Student: A lysine stands beside a hydrophobic patch on our target, a flavin mononucleotide-binding protein from Flavobacteriaceae.

The target sequence is: MIKNLEIQQCIQLLGKNYIARLGYIYGSTPHVIPITYFHDAEEKCIISYSSEGHKLDAMRRFDSVSLQVDEITDVHHWQSVLVQGRFQELKGSTAKKYLHKFAEGVQRIIEDHDGDAKFISDFSSRIFGKEAPVVFIIRINAINGKERTGK

The starting minibinder, of 79 residues, is: MNFEGYTLEEFERWVLENPEKIKENAEAQARFLMRRFPDRRIKQEVEFFFGIYLPLSETPEESARDVLEFVRSLKKAAQ

Folding the sequences together gives this model.
């Protein structure tokens, strides 16, 4: 049976995870890629960072984005949340503040239920000596979710 | 560069005295702190700090301040 998630269930799923699928538009074409993220429920935003590249160029030109998170056991048991919002690049001390929130939040999630996962190493071939990342948020416009329980 | 044989105090002094060398020696600093604080959770925090956070510093003095504040947080977590 498939049901809509209550808003609190959506927020719980976002708060338990740190890997998502980011949707953005490049040239009329939808793109979907994995990112790490942290949901700041108080500020109603998603925090992430990226290197320079086509993704950032696309979102700077067209700031409507989506973010999808799920927990799937099998075809009969899953939850999925879709966030719709707007990309906003951060700079200076604001970027540092939000990146600190990201780091503390993701580390806490890893400690709580994914104890030996490394959130940096899975998305980077080199850890040190990189150019400064671009820190960004998604200002949340809508959150919707669905779940399936049983056959 | 490496910090083999350094005490934590000697490391902190190096940071204060060599702010312009902090970013280019990020890996050596990270490895020193991971050896000094071998807890698995701290290793992930060290990697994020030196790999992702530190590059956002805009001046050598900011980098030094950021490293020293980070070391302070590691000391507190280790208590």

How do they meet?

Tutor: That lysine, target Lys96, forms salt bridges with binder Glu62 and Asp66 on helix 5. The binder's helix 4 lies across the target's Tyr49, Leu99 and their neighbours, while helix 3 reaches Phe128 in a target loop. All structures and outcomes here are a model's predictions, plausible but untested by experiment.

Student: Might the Phe50→Tyr/Glu62→Lys variant be expected to bind the target more poorly?

Tutor: Yes, far poorer binding is expected. In the starting design, binder Phe50 rests against target Phe128 and Glu62 pairs with Lys96. The variant cannot be placed reliably, so its contacts are unknown. A lysine facing Lys96 could repel it, and the added hydroxyl may be awkward to bury, but the two effects cannot be separated. We keep the starting design.

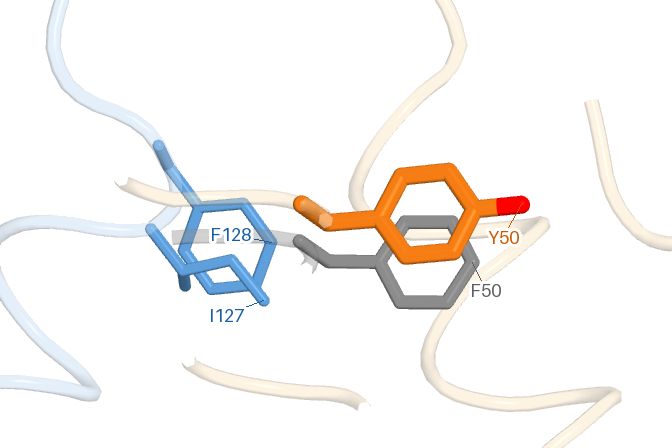
Binder Phe50→Tyr is shown near target Ile127 and Phe128, with the old side chain gray, the new one orange and target residues blue. The close-ups each come from a single predicted structure, whose polar contacts are dashed; the text counts only contacts that most of the models share.

Student: Evaluate the effect of Glu45→Arg/Gly51→Met on affinity for the target.

Tutor: Predicted affinity increases. On binder helix 4, Glu45 only grazes target Gln107, whereas arginine lies against it. Gly51 scarcely reaches the target loop, while methionine meets its Arg126, Ile127 and Phe128. Both longer side chains plausibly fill empty space, though neither earns the credit alone. Binder Glu47 loses its contact with target Ile127. Both replacements are carried forward.

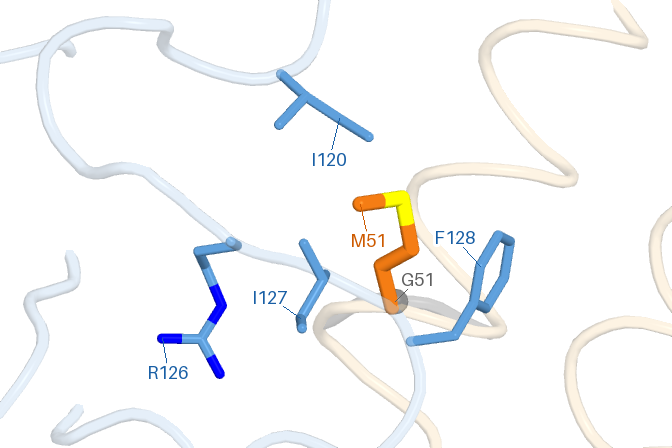
Binder Gly51→Met is shown with target Ile120, Arg126, Ile127 and Phe128.

Student: I'm curious whether Glu47→Ala leaves the target bound more firmly than the best design so far does.

Tutor: No, less firmly, by prediction. Binder Glu47, on helix 4, brushes target Ile120; alanine just brushes Phe123, which binder Met51 now also contacts. These small shifts do not explain the decline. Glu47 stays for the next step.

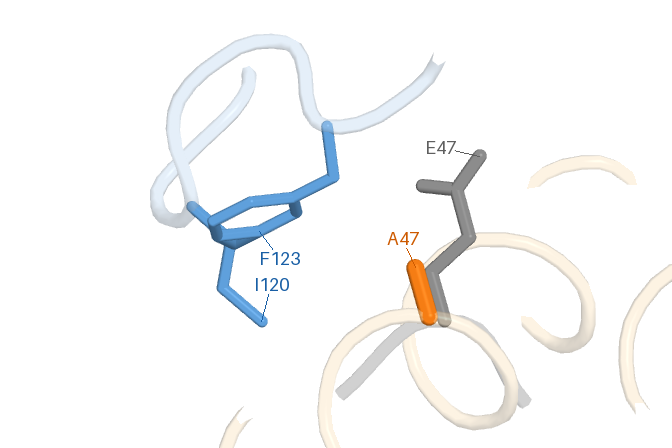
Binder Glu47→Ala is shown with target Ile120 and Phe123.

Student: What happens to binding when the binder carries Leu56→Gln?

Tutor: Binding probably improves. Leu56, on helix 4, touches target Lys96, Leu99, Pro133 and Val135. Glutamine still lies against Lys96, Leu99 and Val135, and donates a hydrogen bond to the backbone of Pro133. Satisfying that backbone while preserving the packing may be the advantage. Binder Pro55 also gains contact with Pro133, although Ala30 leaves target Phe128 and Arg45 leaves target Gln107. Gln56 is kept.

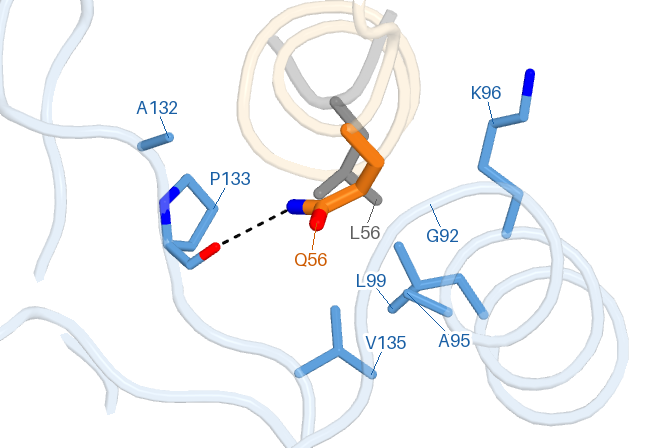
Binder Leu56→Gln is shown among target residues including Lys96, Leu99, Pro133 and Val135.

Student: Might Tyr53→Trp be expected to weaken binding?

Tutor: Yes, much weaker binding is expected. Either ring at this helix 4 position meets target Lys96 and Leu99. With tryptophan, however, binder Phe48 loses target Tyr49 and Leu99, while binder Glu58 gains target Gly92. The larger ring may shift the helix and unseat Phe48 from the hydrophobic patch. Tyr53 stays.

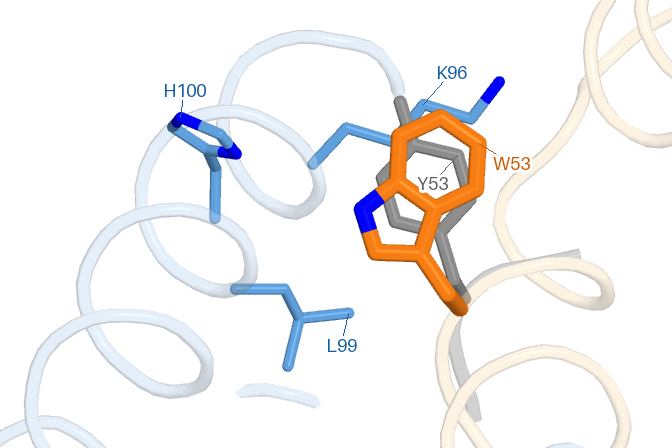
Binder Tyr53→Trp is shown with target Lys96, Leu99 and His100.

Student: Evaluate the effect of Met51→Glu/Ile52→Thr on affinity.

Tutor: Modelled affinity decreases. In the best design so far, Met51 lies against target Ile120 and Phe128; glutamate meets Ile127 and Phe128 and forms a salt bridge with Arg126. Threonine retains Ile52's target partners, Tyr49, Leu99 and Pro133. Binder Phe48 loses target Phe119, while Gln56 gains target Ala95. The new charge pair probably cannot repay the cost of putting two polar groups on a greasy surface. Neither replacement is kept.

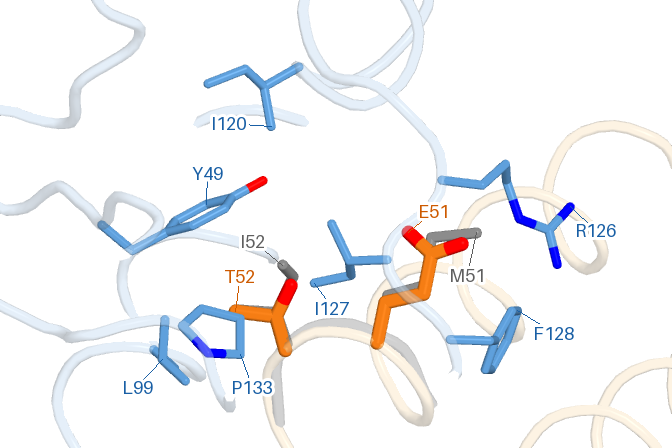
Binder Met51→Glu/Ile52→Thr is shown with target Tyr49, Leu99, Ile120, Arg126, Ile127, Phe128 and Pro133.

Student: I wonder whether Arg40→Gly holds the target more firmly.

Tutor: No, it should hold about as firmly. Arg40, in a binder loop, lies against target Asp116 and forms a salt bridge with it. Glycine makes no lasting contact, and binder Gln56 picks up target Ala95. The bridge seems to add little here, perhaps because water competes for both charges. We retain Arg40.

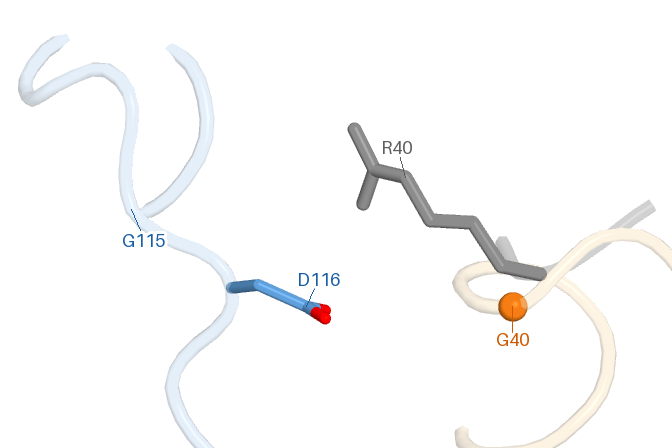
Binder Arg40→Gly is shown with target Gly115 and Asp116.

Student: What happens to binding with Glu27→Met/Glu62→Tyr?

Tutor: It probably deteriorates. On binder helix 3, methionine touches target Phe128 as Glu27 does. Tyrosine, though, trades Glu62's salt bridge with target Lys96 for a glancing contact. The lost charge pair is the likelier cause, although this step does not isolate it. Binder Arg45 regains target Gln107, but the variant is set aside.

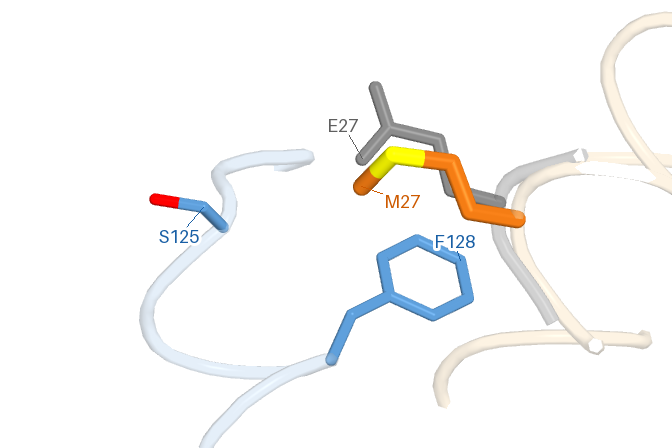
Binder Glu27→Met is shown with target Ser125 and Phe128.

Student: Might the Ile52→Glu variant bind more poorly?

Tutor: Yes, poorer binding is expected. Binder Ile52 nestles against target Tyr49, Leu99 and Pro133. Glutamate keeps only Tyr49 and forms a salt bridge with target Lys130. Binder Met51, Pro55 and Gln56 lose target Ile120, Pro133 and Val135 respectively, although Ala30 and Arg45 recover contacts. A charge here appears to disturb the surrounding hydrophobic fit. Ile52 stays.

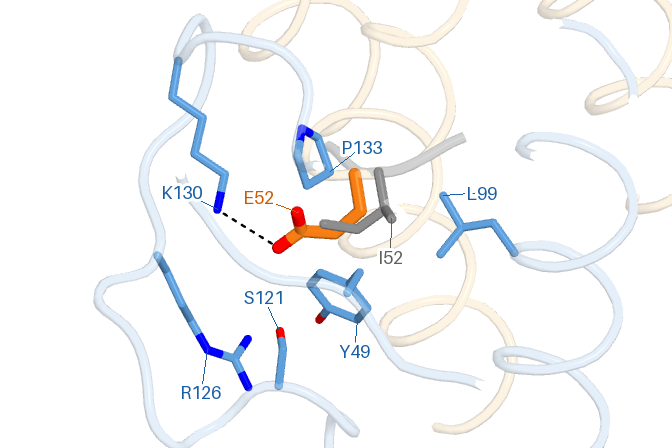
Binder Ile52→Glu is shown among target residues including Tyr49, Leu99, Lys130 and Pro133.

Student: Evaluate what Glu27→Asp/Arg40→Ser does to affinity.

Tutor: No discernible effect is predicted. The shorter side chains give up Glu27's contact with target Phe128 and Arg40's bridge to target Asp116. Binder Ala26 and Phe50 also part from Phe128. This suggests that these contacts are dispensable in this design. The best design so far is unchanged.

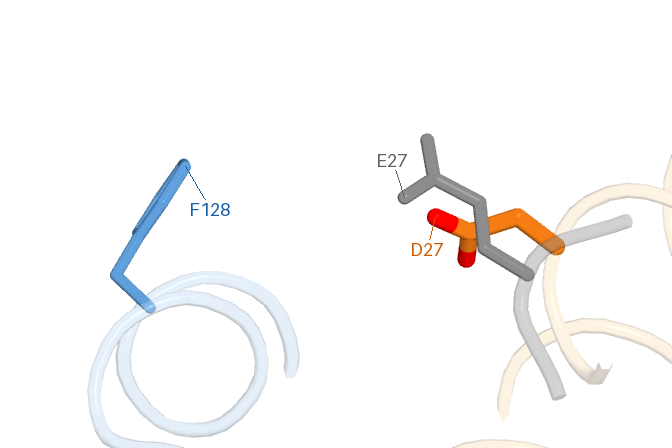
Binder Glu27→Asp is shown with target Phe128.

Student: I'm curious whether Glu27→Leu/Asp66→Asn gives a firmer hold.

Tutor: No, the computed hold is far weaker. Binder Glu27 touches target Phe128 and Asp66 pairs with target Lys96, but the variant has no dependable bound arrangement to compare. Asparagine removes a charge facing Lys96, which fits the declines in both variants lacking Glu62. Leucine may also contribute. Both replacements are dropped.

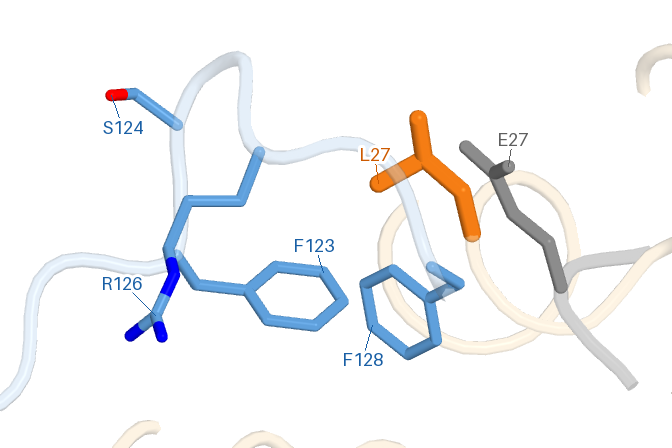
Binder Glu27→Leu is shown with target Phe123, Ser124, Arg126 and Phe128.

Student: What happens when the binder carries Glu58→Thr?

Tutor: Binding probably stays level. Glu58, in a binder loop, only skims target Gly92, and threonine has no persistent partner. Binder Arg45 regains target Gln107 without evident benefit. Position 58 seems too peripheral to matter much, and Glu58 remains.

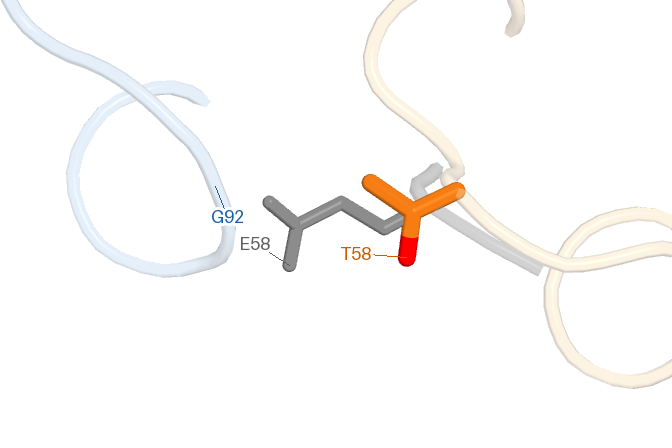
Binder Glu58→Thr is shown with target Gly92.

Student: Might Ile22→Val/Pro55→Gly be expected to bind more poorly?

Tutor: Yes, it should bind more poorly. Binder position 22, on helix 2, has no stable target contact either way. Pro55 sits against target Ala132 and Pro133, whereas glycine hardly reaches Ala132. Binder Phe48 loses target Tyr49 and Arg41 loses its bridge to target Glu111, though Ala30 regains Phe128. Losing proline's ring may cost packing and rigidity, while valine could affect the binder's own fold. Neither is kept.

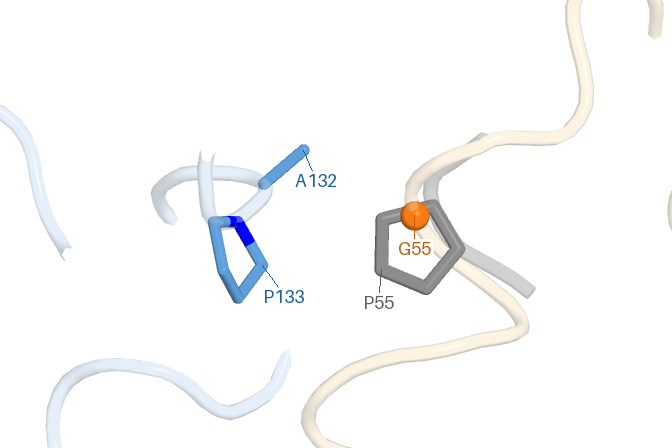
Binder Pro55→Gly is shown with target Ala132 and Pro133.

Student: Evaluate the effect of Arg41→Tyr/Glu47→Ala on affinity.

Tutor: Predicted affinity increases. In the binder loop, tyrosine gives up Arg41's salt bridge with target Glu111, but spreads across Gln107, Glu111 and Gly115 and hydrogen bonds to the Gly115 backbone. Ala47 fits against target Ile120 and Asp122, where glutamate only brushes Ile120. Binder Arg40 gains packing with Gly115 and Ile52 with Ile120, while Phe50 leaves Phe128. Alanine alone is unfavorable in the earlier design, so either tyrosine outweighs it or its value depends on its neighbours. Both replacements are carried forward.

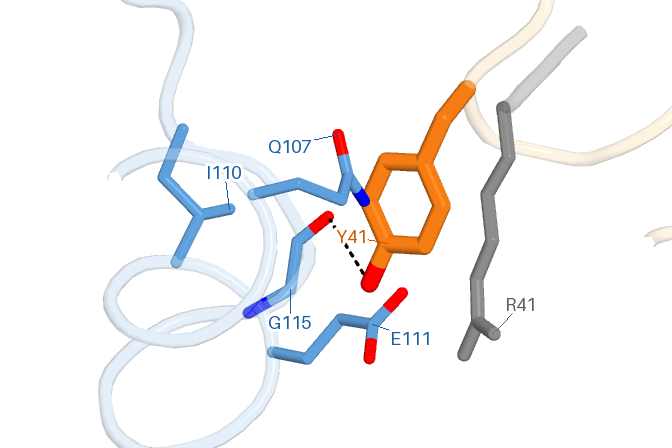
Binder Arg41→Tyr is shown with target Gln107, Ile110, Glu111 and Gly115.

Student: Does Ile52→Leu leave the target bound more firmly than the best design so far does?

Tutor: No, far less firmly, according to the prediction. Leucine keeps target Tyr49, Leu99 and Pro133 but loses Ile120. Binder Arg40 also lets go of target Gly115 and Asp116 and pairs with Asp114, while binder Gln44 gains Ile120 and Ala30 gains Phe128. Since the two side chains are equally large and similarly greasy, the position of the branch probably matters. Ile52 stays.

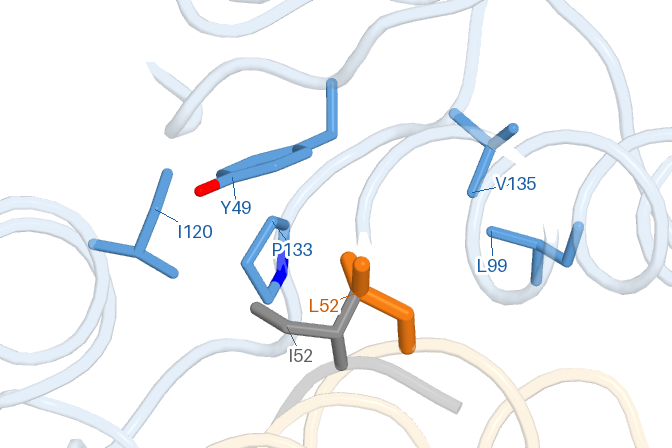
Binder Ile52→Leu is shown with target Tyr49, Leu99, Ile120, Pro133 and Val135.

Student: What happens to binding with Arg40→Glu/Gln44→Gly?

Tutor: It probably deteriorates sharply. Gln44, on binder helix 4, hydrogen bonds to the backbone of target Ala117 and Phe119 and lies along Lys118 and Phe119; glycine merely grazes Ile120. Glu40 just brushes target Ala117, losing arginine's bonds to Gly115 and Asp116. Binder Met51 and Ile52 both lose Ile120. The earlier tolerance for removing Arg40 points toward Gln44, but glutamate could also repel Asp116, and glycine could loosen the helix. Neither is kept.

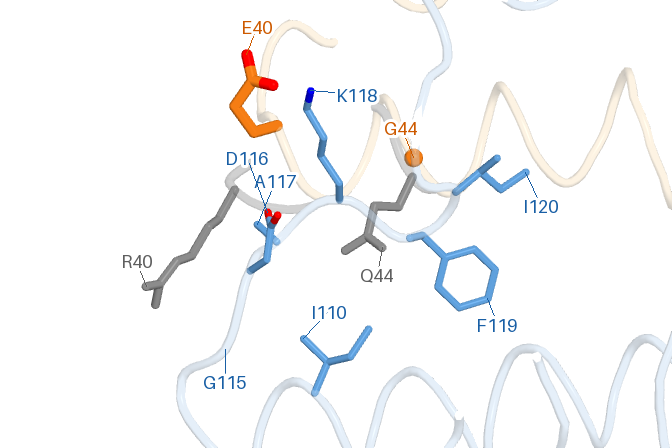
Binder Arg40→Glu/Gln44→Gly is shown with target Ile110 and the stretch from Gly115 to Ile120.

Student: Which design comes out best overall?

Tutor: The one carrying Arg41→Tyr/Glu45→Arg/Glu47→Ala/Gly51→Met/Leu56→Gln. It is predicted to bind far better than the start, with a confidently modelled interface.

Its sequence is: MNFEGYTLEEFERWVLENPEKIKENAEAQARFLMRRFPDRYIKQRVAFFFMIYLPQSETPEESARDVLEFVRSLKKAAQ

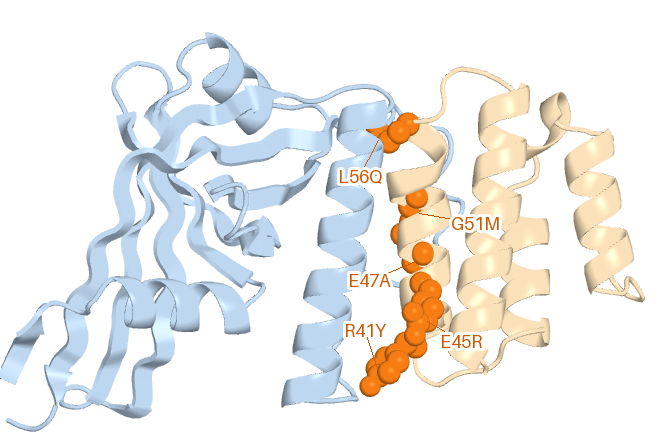
The whole final complex is shown with the target pale blue, the binder pale orange and the side chains that differ from the start as orange spheres.

Student: What does this target want from a binder?

Tutor: The predictions favor a closely fitted hydrophobic face on binder helix 4. Phe48 covers target Tyr49, Leu99, Phe102, Ala103, Phe119 and Ile120. Beside it, they favor isoleucine at binder position 52, methionine at 51 against target Ile120, Phe123 and Ile127, and proline at 55 against target Ala132 and Pro133. Binder Tyr53 adds packing and a hydrogen bond to target His100.

Around that face, they favor side chains that both pack and hydrogen bond to the target's loop backbone: binder Tyr41 to Gly115, Gln44 to Ala117 and Phe119, and Gln56 to Pro133. Alanine at 47 is favored only in the design that also has Tyr41. Acids at binder positions 62 and 66 appear worth keeping opposite target Lys96, while position 58 looks more forgiving, as does 40 with small neutral residues.

The predictions argue against tryptophan at 53, against leucine or glutamate at 52 and, less certainly because the replacements come in pairs, against glycine at 44 or 55. Nor do they favor trading hydrophobic fit for a new salt bridge.